# Fitting a minibinder to a Knr4/Smi1-like domain

The binder covers a surface of short strands and their connecting loops on a Knr4/Smi1-like domain-containing protein from *Pseudoduganella lutea*. Acidic side chains lie there among valines, isoleucines and glycines.

Target sequence: MPNDMKFSSPDRKITESDINSVEATIGLLFPSVLRRQYLQSNGGVPEPYVYEDACIDTVVCEFIPIISDRGRCTAVSMYQNLVLDKGIVFLSYFPFAIDGGGDYFFADCSTEIAEVSFFSGELRSLIPLSIGISEFWMKLKPE

Starting binder, 93 residues: RRIRIRPRKSIDDNNVYIYVRAERVGGGGDYRYVEALKDAVVELLERGELPAALRNRRVNADEDEVILTVKLKVPREDAERSVEVLRARLEAQ

Every structure and every verdict on binding here comes from computation, not experiment. Each candidate is made from the best design so far, the incumbent, and compared with it. Mutations are always in the binder.

## Candidate 1

The mutations are K to R at position 9, E to D at position 63 and K to P at position 73. Binder K9 hydrogen-bonds to the target's backbone at D53, A54 and D57, E63 grazes target R70, and K73 forms a salt bridge with target E122.

The predicted effect is strongly negative, and the starting design stays. No reliable pose emerges. Proline could disrupt the fourth strand as well as removing a charge, but the mutations cannot be separated.

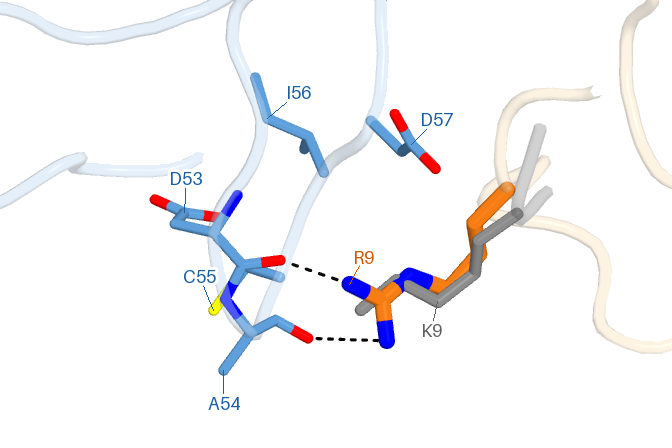
K to R at position 9 beside target D53 to D57, with the old side chain gray, the new one orange and target residues blue. Each close-up shows one of several predicted models, with close polar atoms joined by dashes; the text counts only contacts that most of the models share.

## Candidate 2

The mutation is D to S at position 62, in the third strand. The aspartate hydrogen-bonds to target S9 and pairs with target R70.

With a positive predicted effect, this becomes the incumbent. Serine gives up the salt bridge but keeps the hydrogen bond and rests against target S9. Nearby, binder N60 gains contact with target V45. A small neutral residue may fit better, since the target's acidic E62 is also close.

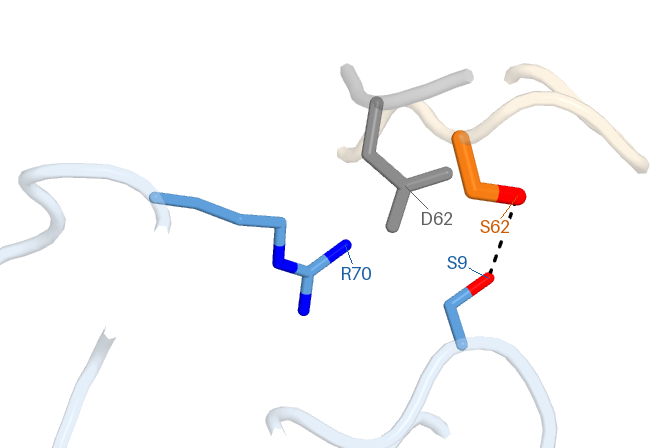
D to S at position 62, with target S9 and R70.

## Candidate 3

N changes to A at position 60. The asparagine lies against target V45 and hydrogen-bonds to target E62.

The predicted effect is negative, so N60 stays. Alanine scarcely reaches either partner. Its methyl group cannot donate a hydrogen bond, which probably accounts for the loss.

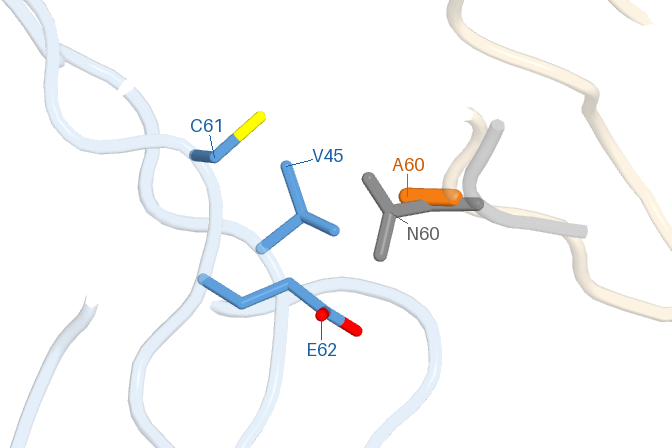
N to A at position 60, with target V45, C61 and E62.

## Candidate 4

This candidate combines K to R at position 9, I to L at position 11 and R to Q at position 57. In the incumbent, loop residues K9 and I11 contact target D57 and target E122 and L123, respectively. Binder R57 has no consistent partner.

Together they have a positive predicted effect, and all are carried forward. R9 adds hydrogen bonds to the target's backbone at D53 and A54, L11 keeps the same neighbors, and Q57 still has none. Arginine's reach may help, though no mutation is isolated. Its presence here suggests that it did not sink candidate 1 by itself.

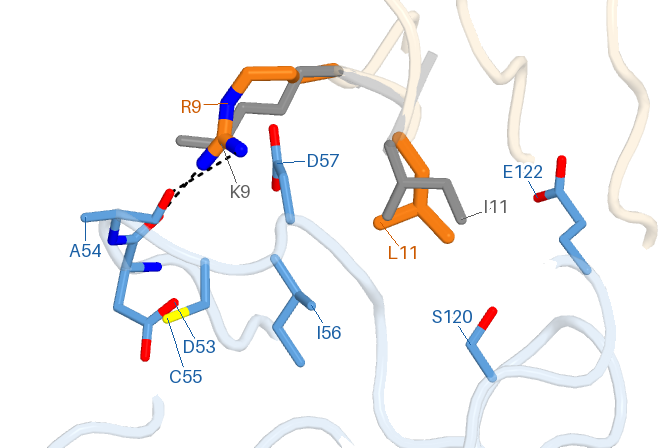
K to R at position 9 and I to L at position 11, with target D53 to D57, S120 and E122.

## Candidate 5

Next comes S to R at position 62, where serine hydrogen-bonds to target S9.

The change has a negative predicted effect and is dropped. Arginine contacts target S9 and forms a salt bridge with target E62, but approaches the positive R70 and R72 of the target. Binder N60 also loses its bond to target E62. Repulsion and competition for that glutamate plausibly outweigh the new pairing.

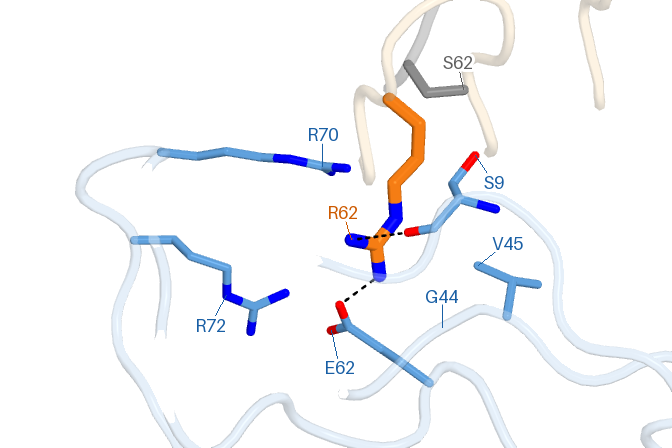
S to R at position 62, with target S9, E62, R70 and R72.

## Candidate 6

T becomes S at position 69, in the fourth strand, where threonine sits against target G100.

Here the predicted effect is negative, and T69 is retained. Serine trades the packing for a hydrogen bond to that glycine's backbone. Threonine's extra methyl group, with its greater preference for strands, may be worth more.

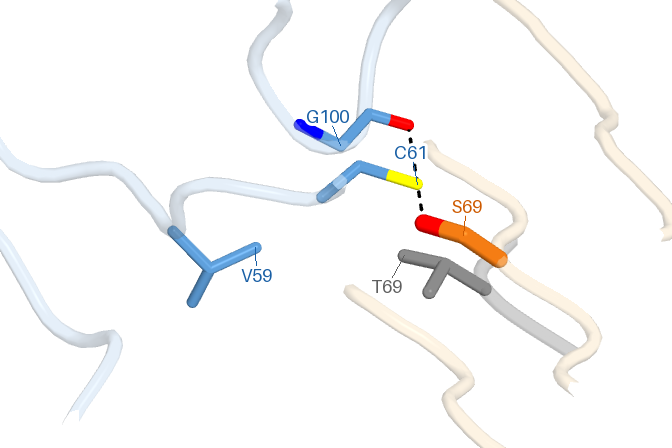
T to S at position 69, with target V59, C61 and G100.

## Candidate 7

The mutations are L to V at position 11, Y to F at position 17 and I to V at position 67. Binder L11 contacts target E122 and L123, Y17 hydrogen-bonds to target E122, and I67 leans on target V45.

A large negative effect is predicted, leaving the incumbent in place. The binder cannot be positioned with confidence. Each mutation looks conservative, but trimming nonpolar contacts while deleting a hydroxyl may remove too much at once.

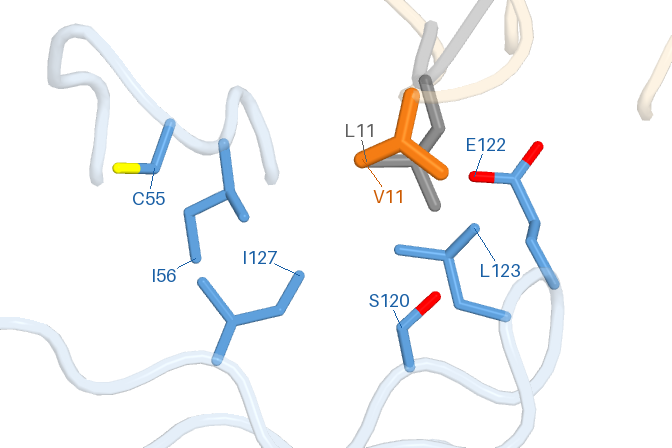
L to V at position 11, with target I56, E122, L123 and I127.

## Candidate 8

Here the mutations are R to P at position 9, S to D at position 62 and E to D at position 65. Binder R9 hydrogen-bonds to the target loop and D57, while S62 and E65 bond to target S9 and S8, respectively.

The set is discarded, its predicted effect being strongly negative. Proline, lacking a backbone NH and a polar side chain, merely touches target D57. Binder D62 regains the salt bridge to target R70, and D65 rests on target S9, but neither keeps its predecessor's hydrogen bond. These losses probably add up.

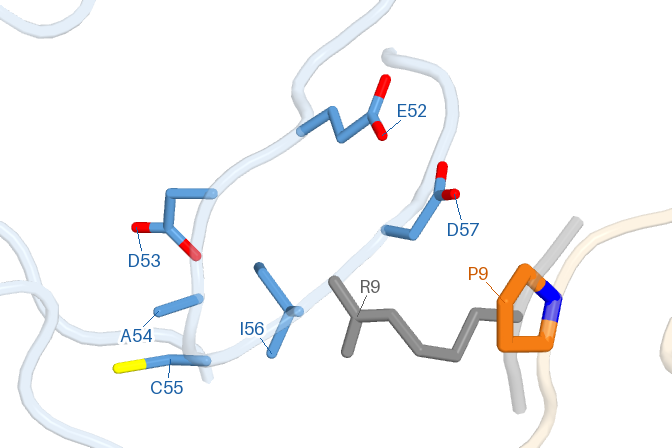
R to P at position 9, with target E52 to D57.

## Candidate 9

This candidate carries R to E at position 9, Y to A at position 17, R to N at position 21 and R to V at position 58. Binder R9 holds the target loop, Y17 bonds to target E122, and R21 lies on target Y49. Binder R58 contacts target C61 and I98 and pairs with target E62.

The predicted effect is negative by a wide margin, and none is kept. There is no dependable pose to inspect. Stripping arginines and placing glutamate beside an acidic loop probably spoils the charge match, although individual blame is unknown.

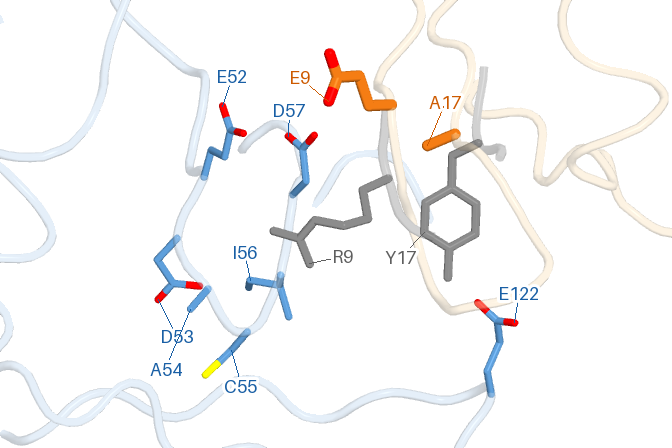
R to E at position 9 and Y to A at position 17, overlaid on the earlier pose, with target E52 to D57 and E122.

## Candidate 10

The mutation is R to I at position 58. Besides contacting target C61, E62 and I98, this arginine lies near the like charge of target R72.

The incumbent holds, as the predicted effect is negative. The binder shifts, isoleucine finds no lasting contact, and binder N60 and S62 lose their hydrogen bonds. A branched, purely nonpolar side chain seems poorly suited to this partly polar site.

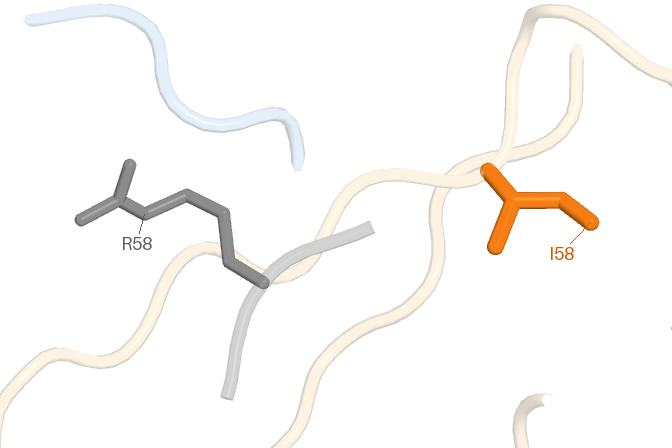
R to I at position 58, with the old binder overlaid on the new pose and no target residue near enough to draw.

## Candidate 11

The mutations are Y to R at position 17, Y to F at position 19 and N to G at position 56. Binder Y17 bonds to target E122. Y19 covers target T58, V59 and G100 and hydrogen-bonds to T58, while N56 bonds to the backbone of target G101.

Their joint predicted effect is strongly negative, and the incumbent stays. Binder R17 forms a salt bridge with target E122, but L11 loses contact with that residue. F19 keeps the packing without the hydrogen bond, and G56 only brushes the target's glycines. These contacts do not single out a cause.

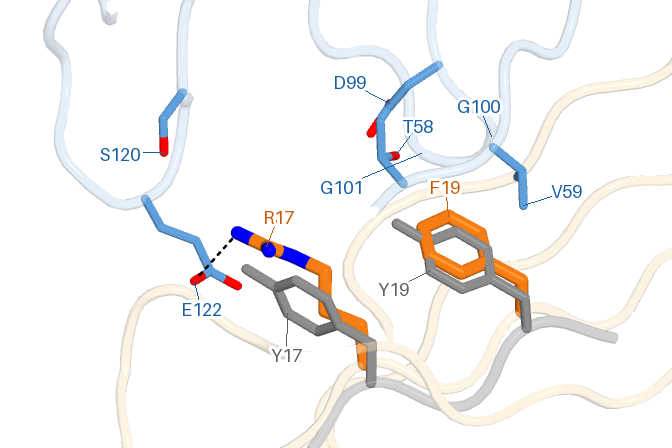
Y to F at position 19 and Y to R at position 17, with target T58, V59, G100 and E122.

## Candidate 12

This set is R to K at position 6, R to Y at position 8, R to V at position 9 and K to N at position 71. Binder R6 and R8 pair with target E143. R8 also pairs with target D57 and lies across V50, T58 and V59. Binder R9 holds the target loop, and K71 touches target G101.

The prediction is a large negative effect, so the set is rejected. No credible pose is found. Losing so much positive charge opposite an acidic surface is a plausible collective cause.

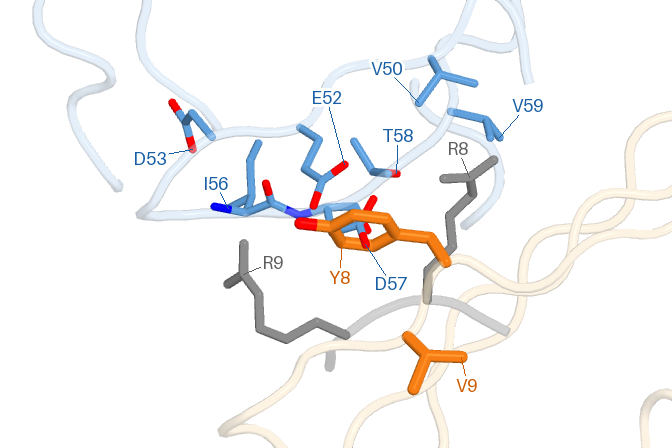
R to Y at position 8 and R to V at position 9, overlaid on the earlier pose, with target V50, E52 and D57 to V59.

## Candidate 13

R changes to H at position 58, where arginine contacts target C61, E62 and I98 and sits near target R72.

The predicted effect is positive, making this the incumbent. Histidine keeps the contact with target C61 while shedding both the salt bridge and the nearby repulsion. Compact, polar and mostly neutral, it may relieve the charge conflict while staying engaged, as isoleucine did not.

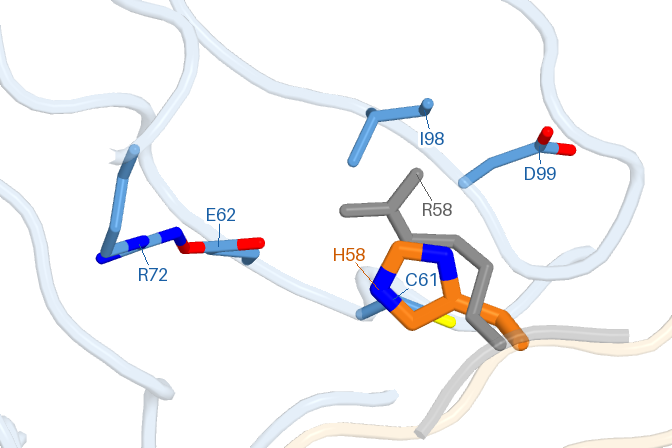
R to H at position 58, with target C61, E62, R72 and I98.

## Candidate 14

The mutation is R to W at position 8, in the first strand. Arginine lies over target V50 and V59 and forms salt bridges with target D57 and E143.

This mutation alone has a strongly negative predicted effect, and R8 stays. The modelled pose becomes unreliable. Arginine offers a nonpolar stem for the valines and a charged tip for the acids, whereas tryptophan is uncharged and may be too bulky.

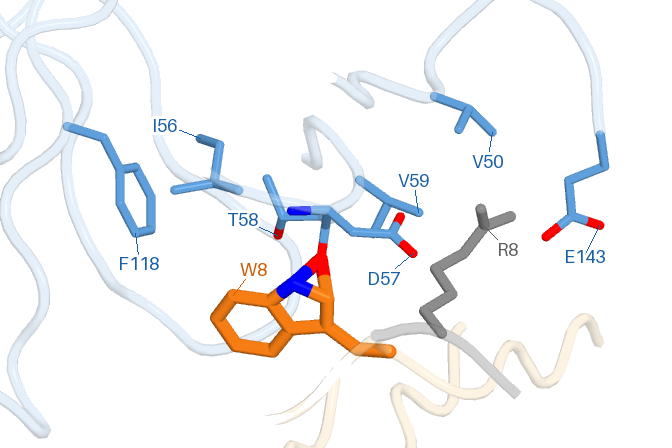
R to W at position 8, with target V50, D57, V59 and E143.

## Candidate 15

G becomes P at position 27, a loop site without regular target contact.

A negative effect is predicted, and glycine is kept. Proline has no steady partner either, so contacts do not explain the result. The loop may need glycine's conformational freedom.

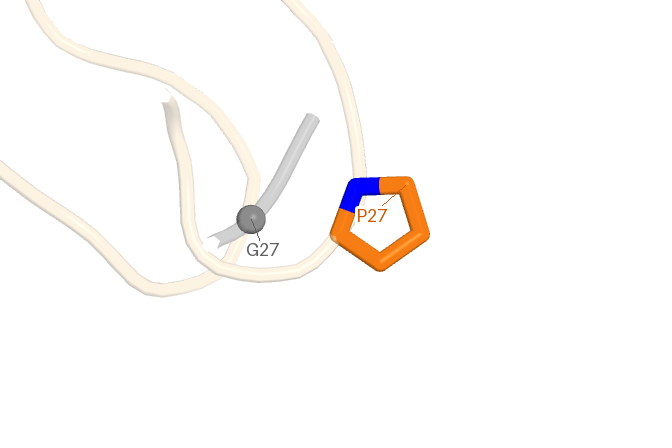
G to P at position 27, with the old binder overlaid on the new pose and no target residue near enough to draw.

## Candidate 16

The mutation is N to P at position 60, whose asparagine contacts target V45 and bonds to target E62.

The predicted effect is sharply negative, and N60 remains. Proline engages neither partner, and binder N56 and S62 lose hydrogen bonds too. Like alanine, it lacks the side-chain amide, and it probably also distorts the third strand.

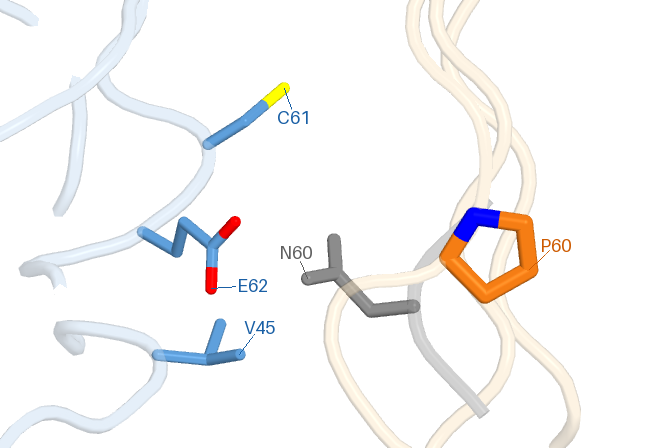
N to P at position 60, with target V45, C61 and E62.

## Candidate 17

The mutations are Y to F at position 19, N to G at position 56, E to P at position 63 and E to F at position 65. Binder Y19 covers target T58, V59 and G100 and bonds to T58, while N56 contacts target G100 and G101. Binder E63, in a loop, has no steady partner, and E65 bonds to target S8.

The combination has a positive predicted effect and becomes the incumbent. F19 preserves the ring's packing, while G56 and P63 barely meet the target. F65 spreads over target S8, S9 and V45, and binder H58 gains contact with target I98 and a hydrogen bond to target E62. The added packing may explain the gain, but no mutation is isolated. F19 and G56 also appeared in candidate 11, which casts suspicion on R17 there, although the backgrounds differ.

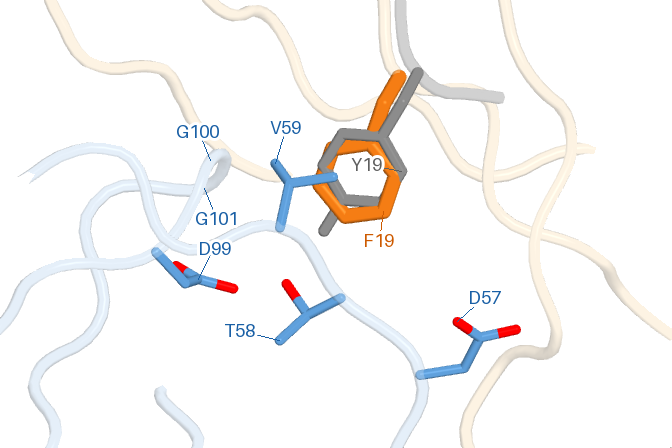
Y to F at position 19, with target T58, V59 and G100.

## What the predictions favor

Candidate 17 is the best design overall, with a confidently modelled interface and a large predicted gain over the start.

Its sequence: RRIRIRPRRSLDDNNVYIFVRAERVGGGGDYRYVEALKDAVVELLERGELPAALRGQHVNASPDFVILTVKLKVPREDAERSVEVLRARLEAQ

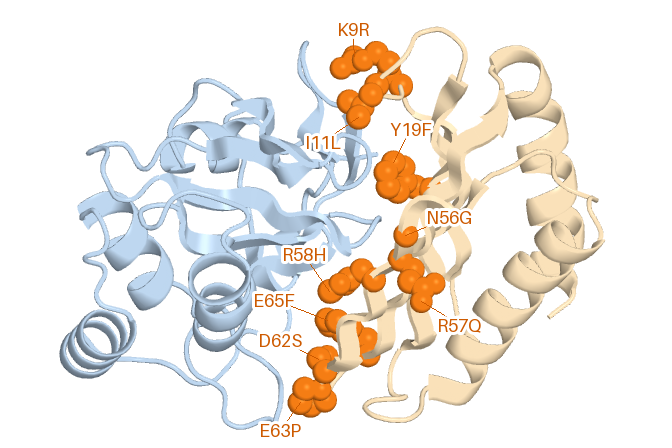
The final complex, with the target pale blue, the binder pale orange and side chains that differ from the start as orange spheres.

The predictions favor positive charge opposite the target's acids. Binder R8 has the clearest support, joining target D57 and E143 while covering V50 and V59. Binder R6 also meets target E143, and R9 holds the loop beside target E52. Binder Y17 and K73 engage target E122, though neither is tested alone.

Around target E62, R70 and R72, where charges are mixed, modest polar side chains fare best: binder H58, N60 and S62. Nonpolar contact comes from binder L11 on target L123, F19 and T69 on target G100, and F65 and I67 on target V45.

The changes to avoid are tryptophan at position 8, isoleucine at 58, loss of the amide at 60, charge at 62 and serine at 69. Proline is unfavorable at strand position 60 and loop position 27, though tolerated at 63. A new salt bridge or hydrogen bond does not by itself ensure better predicted binding, because it can cost packing or displace a neighbor's bond.